# Substitutions in a minibinder against an archaeal four-helix bundle

The starting design is a helical minibinder of 91 residues. Its target is a four-helix bundle protein, possibly one domain of a larger chain, from unclassified Candidatus Naiadarchaeales.

Target: MQDYKNLEVYNEAKKLALEIYRITLNFPREEIFGIVQQLRRAALSVGANIAEGSGRKSNSDFLRFLHNSMGSLKEIEHFLVISSELNYLKQIEFMSLHNRLEKVSKMLNSFMQKVAAATNH

Starting design: SAEDDEDLALLYRQFLDPARGRPRGLGLTDEDAEELREIFAEAVERLARRSGSAATREKAEKVLALIRGLPVFPTEEELEESREALREALR

The two are predicted to dock like this:
């Protein structure tokens, strides 16, 4: 579990983050330092926490960072819902991003279960 | 126009965002940083096409060169030089 670049969940988190960068380029100028900045920071944090945790010596520490990644996924969901309600996203764009977010969330939860099963506590 | 100039500058400033300028601190690889570079380059190209202005296209070409020429992990000196080059490109 040491090379995070080979983790499927890490690579899917990166794809989600890059898509968020693409879509937020269409948000209003007024949001560049508001919702855009928050979405992009949260999106990059998912992968960053997976990477940081993978460098830790214990699976217990790794799980702590993976929980932070899950928290960042929830933050992304919050801002996507707000963005949709403010009409910054077309319905098709929101559905596509939300589906990708759900995929990453399920993959992360499954991976956390595997890491937890390997832990001696 | 002045609005086009501002939009080009804002795209470049978003490209220079600290998260992108320090991809190792956010888990990004060189390949990911290059993909982000192309995302912003495409945005500049779209702005130039929507505007239709020859002046905007010329300025956009200069901004594209800056986006593509900036090192993946620029020093603070390289970032400052890049900001000045942006001012010159939009003059």
């Amino acid at each position: 579990m040491q090379d995070y670049k080979n983790l499927e969940v890490y690579n899917e988190a990166k794809k989600l983050a890059l898509e968020i960068y693409r879509i937020t380029l269409n948000f209003p100028r007024e949001e560049i330092f508001g919702i855009v900045q928050q979405l992009r920071r949260a999106a990059l944090s998912v992968g960053a926490n997976i990477a940081e945790g993978s460098g830790r010596k214990s699976n217990s520490d790794f799980l702590r960072f993976l929980h932070n990644s899950m928290g960042s996924l929830k933050e992304i969901e919050h801002f996507l819902v707000i963005s949709s309600e403010l009409n910054y996203l077309k319905q098709i764009e929101f559905m596509s991003l939300h589906n990708r977010l759900e995929k990453v969330s399920k993959m992360l939860n499954s991976f956390m279960q595997k890491v937890a099963a390997a832990t001696n506590h | 126009s002045a609005e086009d100039d501002e939009d080009l500058a804002l795209l470049y400033r978003q490209f220079l965002d600290p998260a992108r300028g320090r991809p190792r601190g956010l888990g990004l690889t060189d390949e990911d940083a290059e993909e982000l570079r192309e995302i912003f380059a495409e945005a500049v190209e779209r702005l130039a096409r929507r505007s239709g202005s020859a002046a905007t296209r010329e300025k956009a070409e200069k901004v594209l060169a800056l986006i593509r020429g900036l090192p993946v992990f620029p020093t603070e000196e390289e970032l400052e030089e890049s900001r000045e080059a942006l001012r010159e490109a939009l003059r």

All structures and binding outcomes here are computed, not measured. Residues belong to the binder unless marked as the target's.

On binder helix 1, Glu6 and Asp7 form salt bridges with target Arg29, Leu10 lies against target Arg29 and Ile32, and Gln14 hydrogen-bonds to target Arg40. A loop passes target Lys5, Tyr10 and Leu44. On helix 2, Asp32 pairs with target Lys14, while Leu36, Ile39 and Phe40 cover a largely hydrophobic patch formed by target Leu18, Tyr21, Arg22 and Leu25. This design is the first running best.

## Round 1: Glu6→Ile, Gly27→Pro, Leu36→Ala

Problem: What follows from changing both helices and their connecting loop?

Solution: The set is predicted to impair binding. Ile6 touches target Arg29 but cannot form a salt bridge. Ala36 loses target Tyr21 and only grazes Leu18. Pro27 preserves the backbone hydrogen bond to target Tyr10.

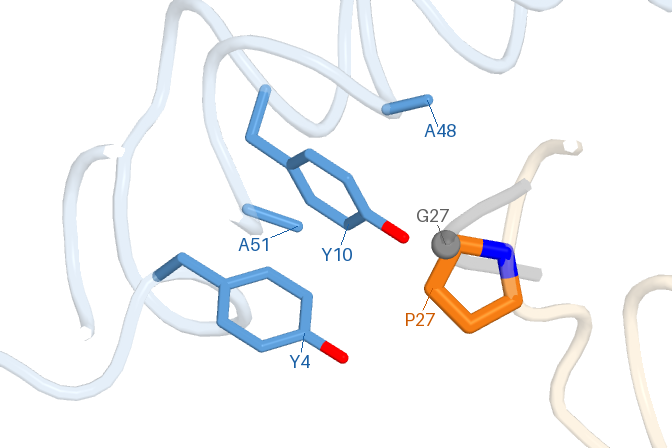
Gly27→Pro with target Tyr10, Ala48 and Ala51; close-ups show old side chains gray, new ones orange and target residues blue. Each close-up shows one of several predicted models, with close polar atoms joined by dashes; the text goes by what most predictions agree on, which may be fewer bonds.

## Round 2: Glu6→Val, Leu36→Ala

Problem: How do two smaller, nonpolar side chains fare?

Solution: Predicted affinity decreases sharply. Val6 rests against target Arg29 without balancing its charge, and alanine's methyl group again falls short of the hydrophobic patch.

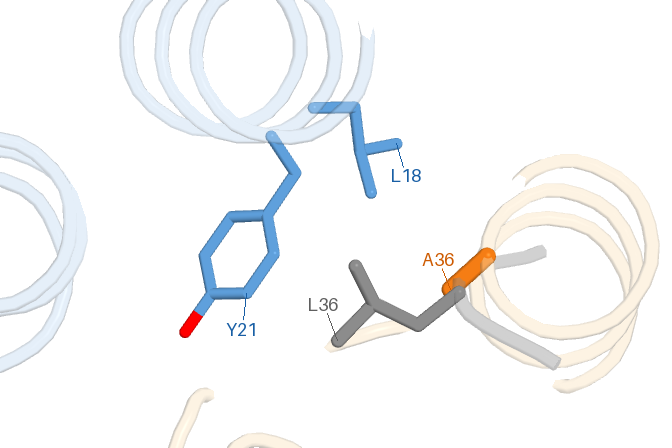
Leu36→Ala with target Leu18 and Tyr21.

## Round 3: Glu6→Gly, Glu35→Asn, Leu36→Ala

Problem: What if two acids go along with the leucine?

Solution: The variant scores far below the running best, with no reliable placement on the target. Losing the partner of target Arg29 and shortening two neighbours of target Leu18 may remove too much support.

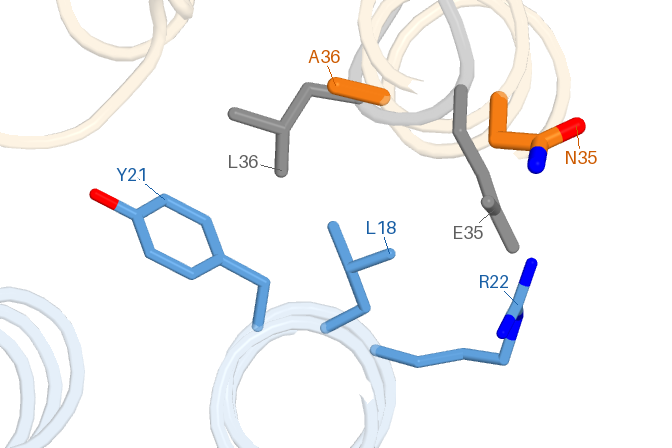
Leu36→Ala and Glu35→Asn with target Leu18, Tyr21 and Arg22.

## Round 4: Asp17→Leu, Leu36→Ala

Problem: What happens when helix 1 gains a leucine and helix 2 loses one?

Solution: This is expected to hurt badly, and the binding geometry becomes uncertain. Asp17 only brushes target Gln37 in the running best, so truncating Leu36 is the likelier cause.

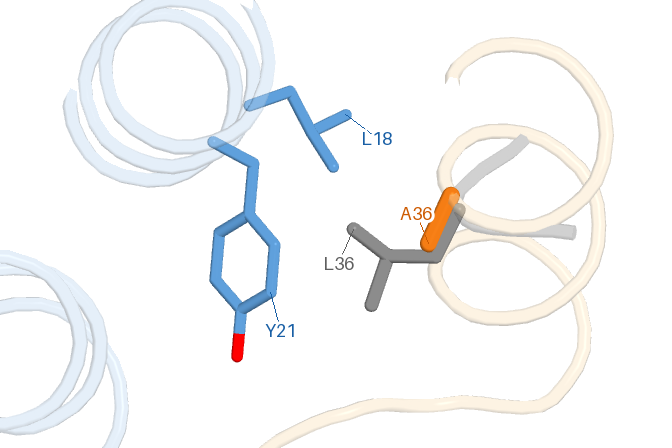
Leu36→Ala beside target Leu18 and Tyr21.

## Round 5: Arg13→Lys, Phe40→Tyr, Glu42→Met

Problem: How do two conservative substitutions and a methionine fare?

Solution: They are predicted to weaken binding greatly, leaving no dependable pose. Arg13 and Glu42 have little or no target contact to lose. Phe40 sits against target Tyr21 and Leu25, where an added hydroxyl may be hard to accommodate.

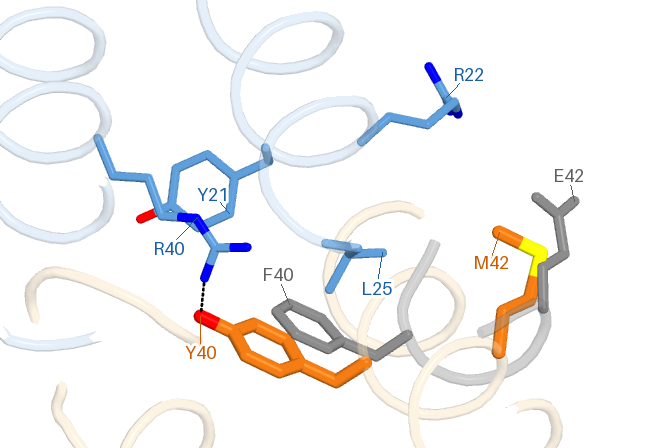
Phe40→Tyr and Glu42→Met with target Tyr21, Arg22 and Leu25.

## Round 6: Asp32→Tyr

Problem: What does an aromatic ring do early in helix 2?

Solution: It is predicted to improve binding, and Tyr32 joins the running best. The aspartate's salt bridge is lost, but the ring spans target Lys14, Leu18 and Leu44, probably burying more nonpolar surface. Glu35 takes over pairing with target Lys14, and Glu6 adds packing against target Arg29.

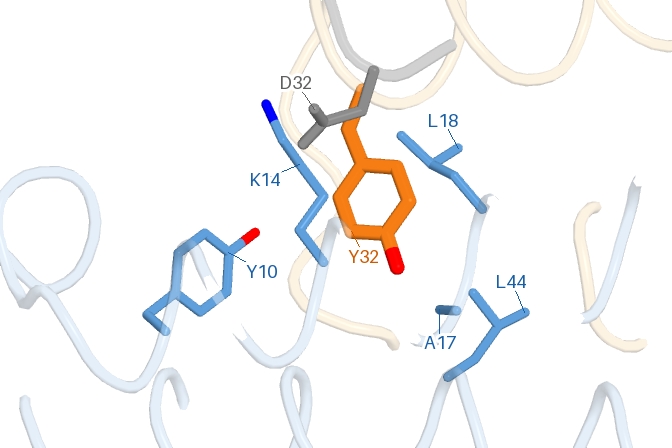
Asp32→Tyr with target Lys14, Leu18 and Leu44.

## Round 7: Glu3→Phe, Asp17→Asn, Ile39→Val

Problem: What if helix 1 sheds two charges while an isoleucine shrinks?

Solution: Predicted affinity decreases steeply. Glu3's salt bridge to target Arg29 disappears, although Asp4 forms one instead. Asn17 has no lasting contact. Val39 keeps target Arg22 but trades Leu18 for Tyr21, perhaps loosening the patch.

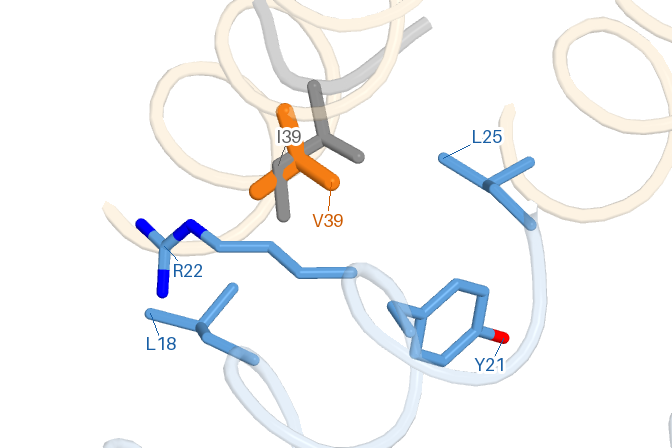
Ile39→Val with target Leu18, Tyr21 and Arg22.

## Round 8: Glu3→Tyr

Problem: What does tyrosine do near the amino terminus?

Solution: Predicted binding is essentially unchanged, so Glu3 stays. Tyr3 scarcely reaches target Arg29, and Glu6 loses its packing there. Neighbouring acids may make Glu3's salt bridge dispensable.

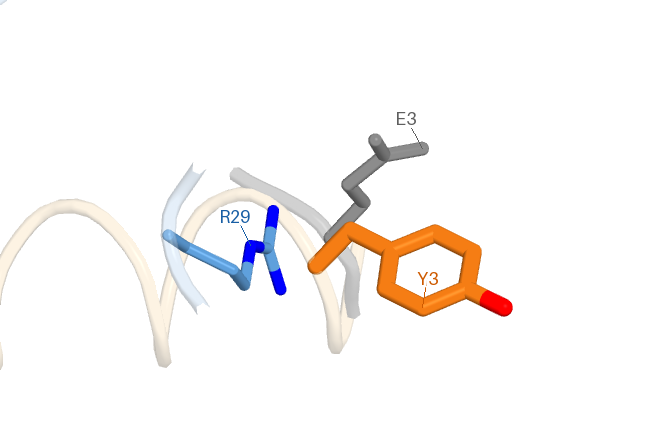
Glu3→Tyr with target Arg29.

## Round 9: Tyr32→Phe

Problem: Does the hydroxyl matter?

Solution: The variant scores level with the running best, which keeps tyrosine. Phe32 retains target Lys14, Leu18 and Leu44 and adds Ala17, while Glu35 loses its salt bridge. The ring seems to be what counts.

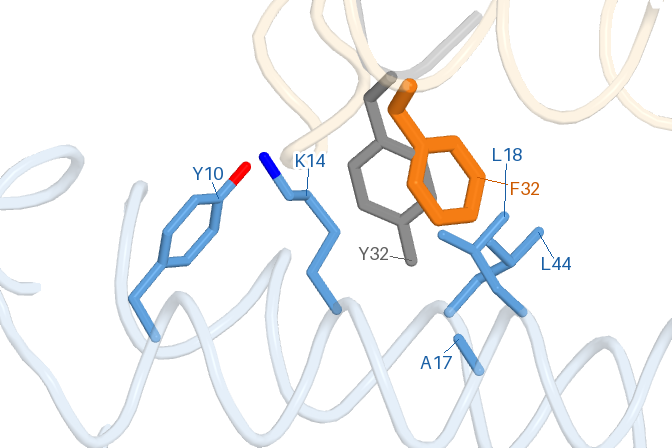
Tyr32→Phe with target Lys14, Ala17, Leu18 and Leu44.

## Round 10: Glu6→Ser

Problem: How does a small polar residue serve in helix 1?

Solution: Predicted affinity holds steady, and Glu6 stays. Serine gives up the salt bridge and most contact with target Arg29. That bridge looks expendable here, which casts suspicion on Leu36→Ala in rounds 1 to 3.

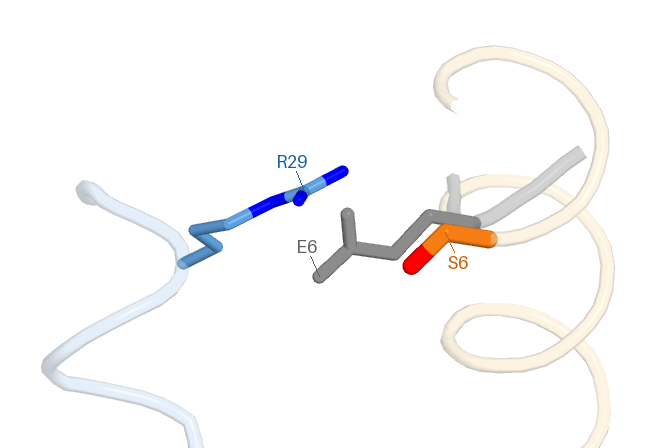
Glu6→Ser with target Arg29.

## Round 11: Gly27→Leu, Glu35→Asp, Ile39→Val

Problem: What comes of a bulkier loop and two shorter helix 2 side chains?

Solution: The combination is expected to hurt. Leu27 exchanges the backbone hydrogen bond to target Tyr10 for contact with target Glu52. Asp35 keeps the glutamate's contacts, but Val39 and Tyr32 both lose target Leu18, plausibly leaving it less covered.

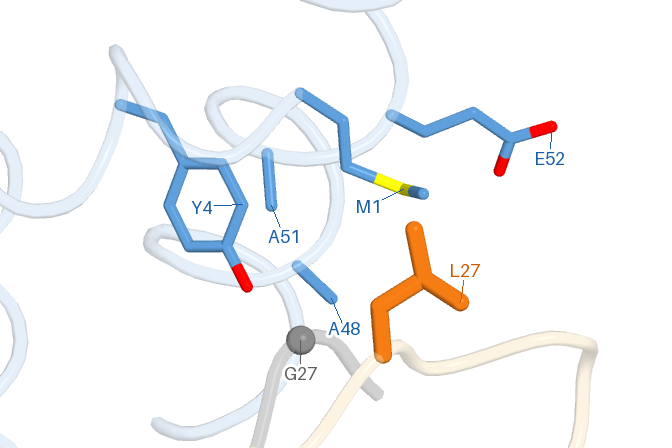
Gly27→Leu with target Ala48, Ala51 and Glu52.

## Round 12: Ala19→Leu, Pro23→Arg

Problem: What do two substitutions late in helix 1 do?

Solution: They are predicted to strengthen binding, and both enter the running best. Ala19's faint contact with target Leu44 goes, and neither new residue steadily touches the target, so contacts do not explain the gain.

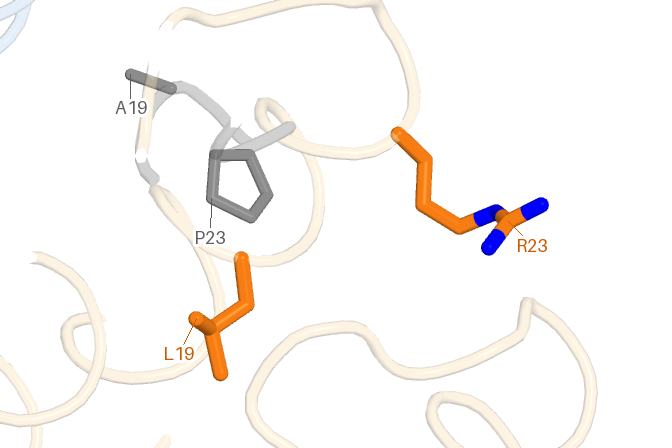
Pro23→Arg and Ala19→Leu, with the old binder laid onto the new pose and no target residue near enough to draw.

## Round 13: Pro18→Val, Tyr32→Asp

Problem: What if aspartate returns alongside a new valine?

Solution: Predicted affinity decreases greatly. Val18 touches target Tyr21 as proline does. Asp32 regains its salt bridge to target Lys14 but loses Leu18 and Leu44. The binder shifts, Glu35 loses its bridge, and Ile39 leaves target Leu18, consistent with the ring anchoring helix 2.

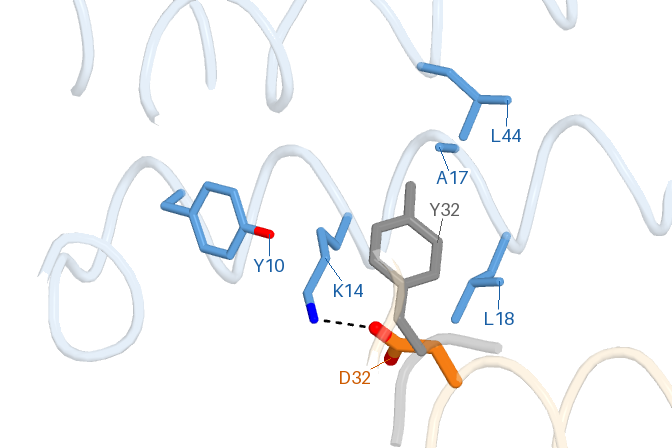
Tyr32→Asp with target Lys14, Leu18 and Leu44.

## Round 14: Leu10→Val, Pro18→Val, Arg57→Ala

Problem: How do two valines in helix 1 and an alanine in helix 3 fare?

Solution: They are predicted to impair binding. Val10 keeps target Arg29 and Ile32 but loses Phe33. Glu6's salt bridge and Gln14's contacts with target Ile32 and Arg40 also vanish, suggesting a less well seated helix. Val18 still meets target Tyr21, and position 57 makes no steady contact.

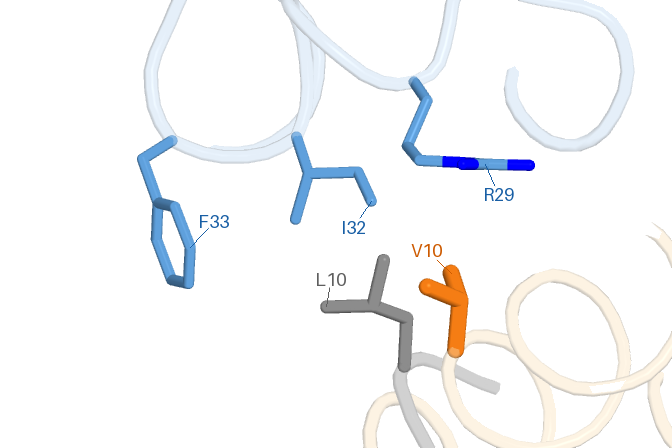
Leu10→Val with target Arg29, Ile32 and Phe33.

## Round 15: Pro18→Ile, Ile39→Arg

Problem: What if helix 1 gains an isoleucine and helix 2 a positive charge?

Solution: The pair scores far below the running best, without a trustworthy pose. Ile39 lies against target Leu18 and Arg22, so arginine could both spoil packing and repel a like charge. Replacing Pro18, beside target Tyr21, may contribute.

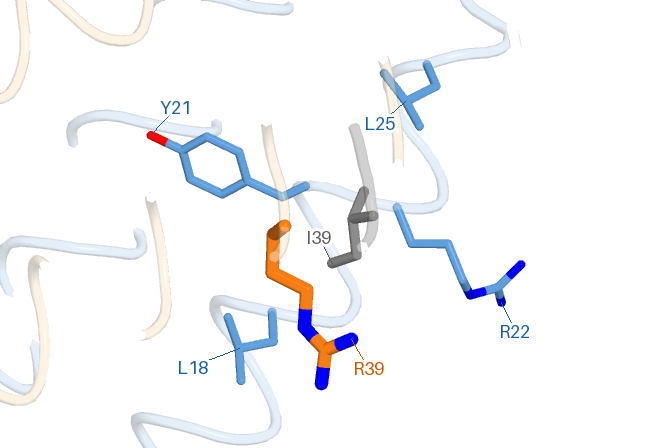
Ile39→Arg with target Leu18, Tyr21 and Arg22.

## Round 16: Leu28→Phe, Leu36→Ala

Problem: What happens when the loop gains bulk and helix 2 loses some?

Solution: This is predicted to weaken binding. Phe28 makes a new contact with target Leu44, but Ala36 again withdraws from target Leu18 and Tyr21, and Glu35 loses its salt bridge. The new packing apparently cannot compensate.

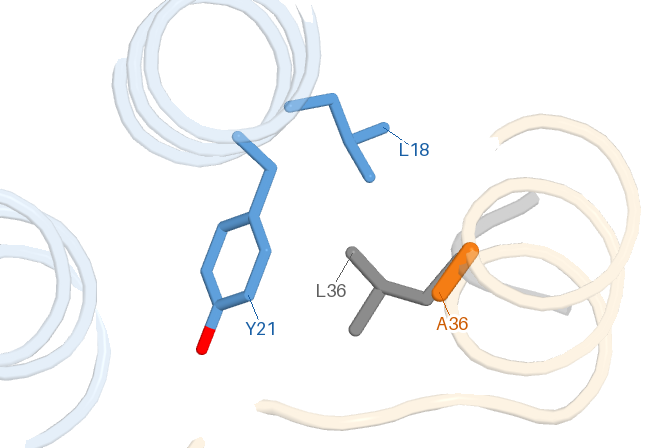
Leu36→Ala near target Leu18 and Tyr21.

## Round 17: Gln14→Leu, Tyr32→Leu, Phe40→Leu

Problem: How does leucine serve in place of an amide and two rings?

Solution: A large decrease in affinity is predicted. Leu14 keeps target Ile32 but cannot hydrogen-bond to target Arg40. Leu32 misses target Leu44, while Leu40 loses target Tyr21 and only skims Leu25. Hydrophobicity without the same reach seems insufficient.

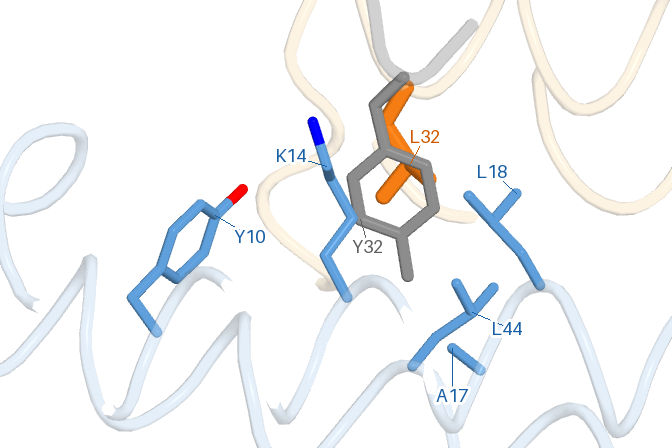
Tyr32→Leu with target Lys14, Leu18 and Leu44.

## Round 18: Gly27→Pro, Arg57→Leu, Arg83→Asp

Problem: What does a loop proline do alongside substitutions in helices 3 and 4?

Solution: The set is expected to help, and all three enter the running best. Pro27 trades the hydrogen bond to target Tyr10 for packing on target Ala48 and Ala51, and Glu31 gains a salt bridge with target Lys14. Positions 57 and 83 have no steady target contact, but removing positive charge might suit this basic surface. No single substitution can be credited.

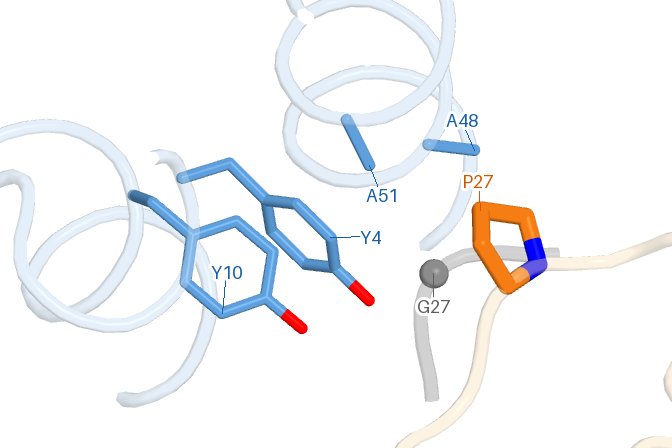
Gly27→Pro with target Tyr10, Ala48 and Ala51.

## What this target wants from a binder

The best design overall carries Ala19→Leu, Pro23→Arg, Gly27→Pro, Asp32→Tyr, Arg57→Leu and Arg83→Asp. It scores far above the start, with a confidently modelled interface.

Final design: SAEDDEDLALLYRQFLDPLRGRRRGLPLTDEYAEELREIFAEAVERLARRSGSAATLEKAEKVLALIRGLPVFPTEEELEESDEALREALR

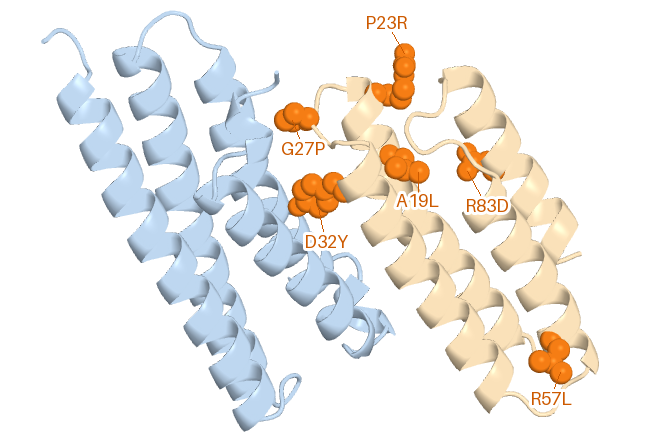
The final complex, with the target pale blue, the binder pale orange and side chains that differ from the start as orange spheres.

The predictions favor a well-filled hydrophobic face on helix 2. The clearest preference is an aromatic ring at position 32, tyrosine or phenylalanine, spanning target Lys14, Leu18 and Leu44. Leu36, Ile39 and Phe40 continue that surface over target Leu18, Tyr21 and Leu25. Every variant that shrinks these three or adds polarity there scores lower, though always with other substitutions present.

Around this core, the favored designs keep Leu10 against target Ile32 and Phe33, and Gln14 hydrogen-bonding to target Arg40. Proline at 27 fits against the target's alanines. Acids face target Lys14 and Arg29, although Glu3 or Glu6 can each be replaced at little predicted cost.

The predictions argue against alanine at 36, valine or arginine at 39, replacing Phe40 or Pro18, and trading the ring at 32 for a salt bridge.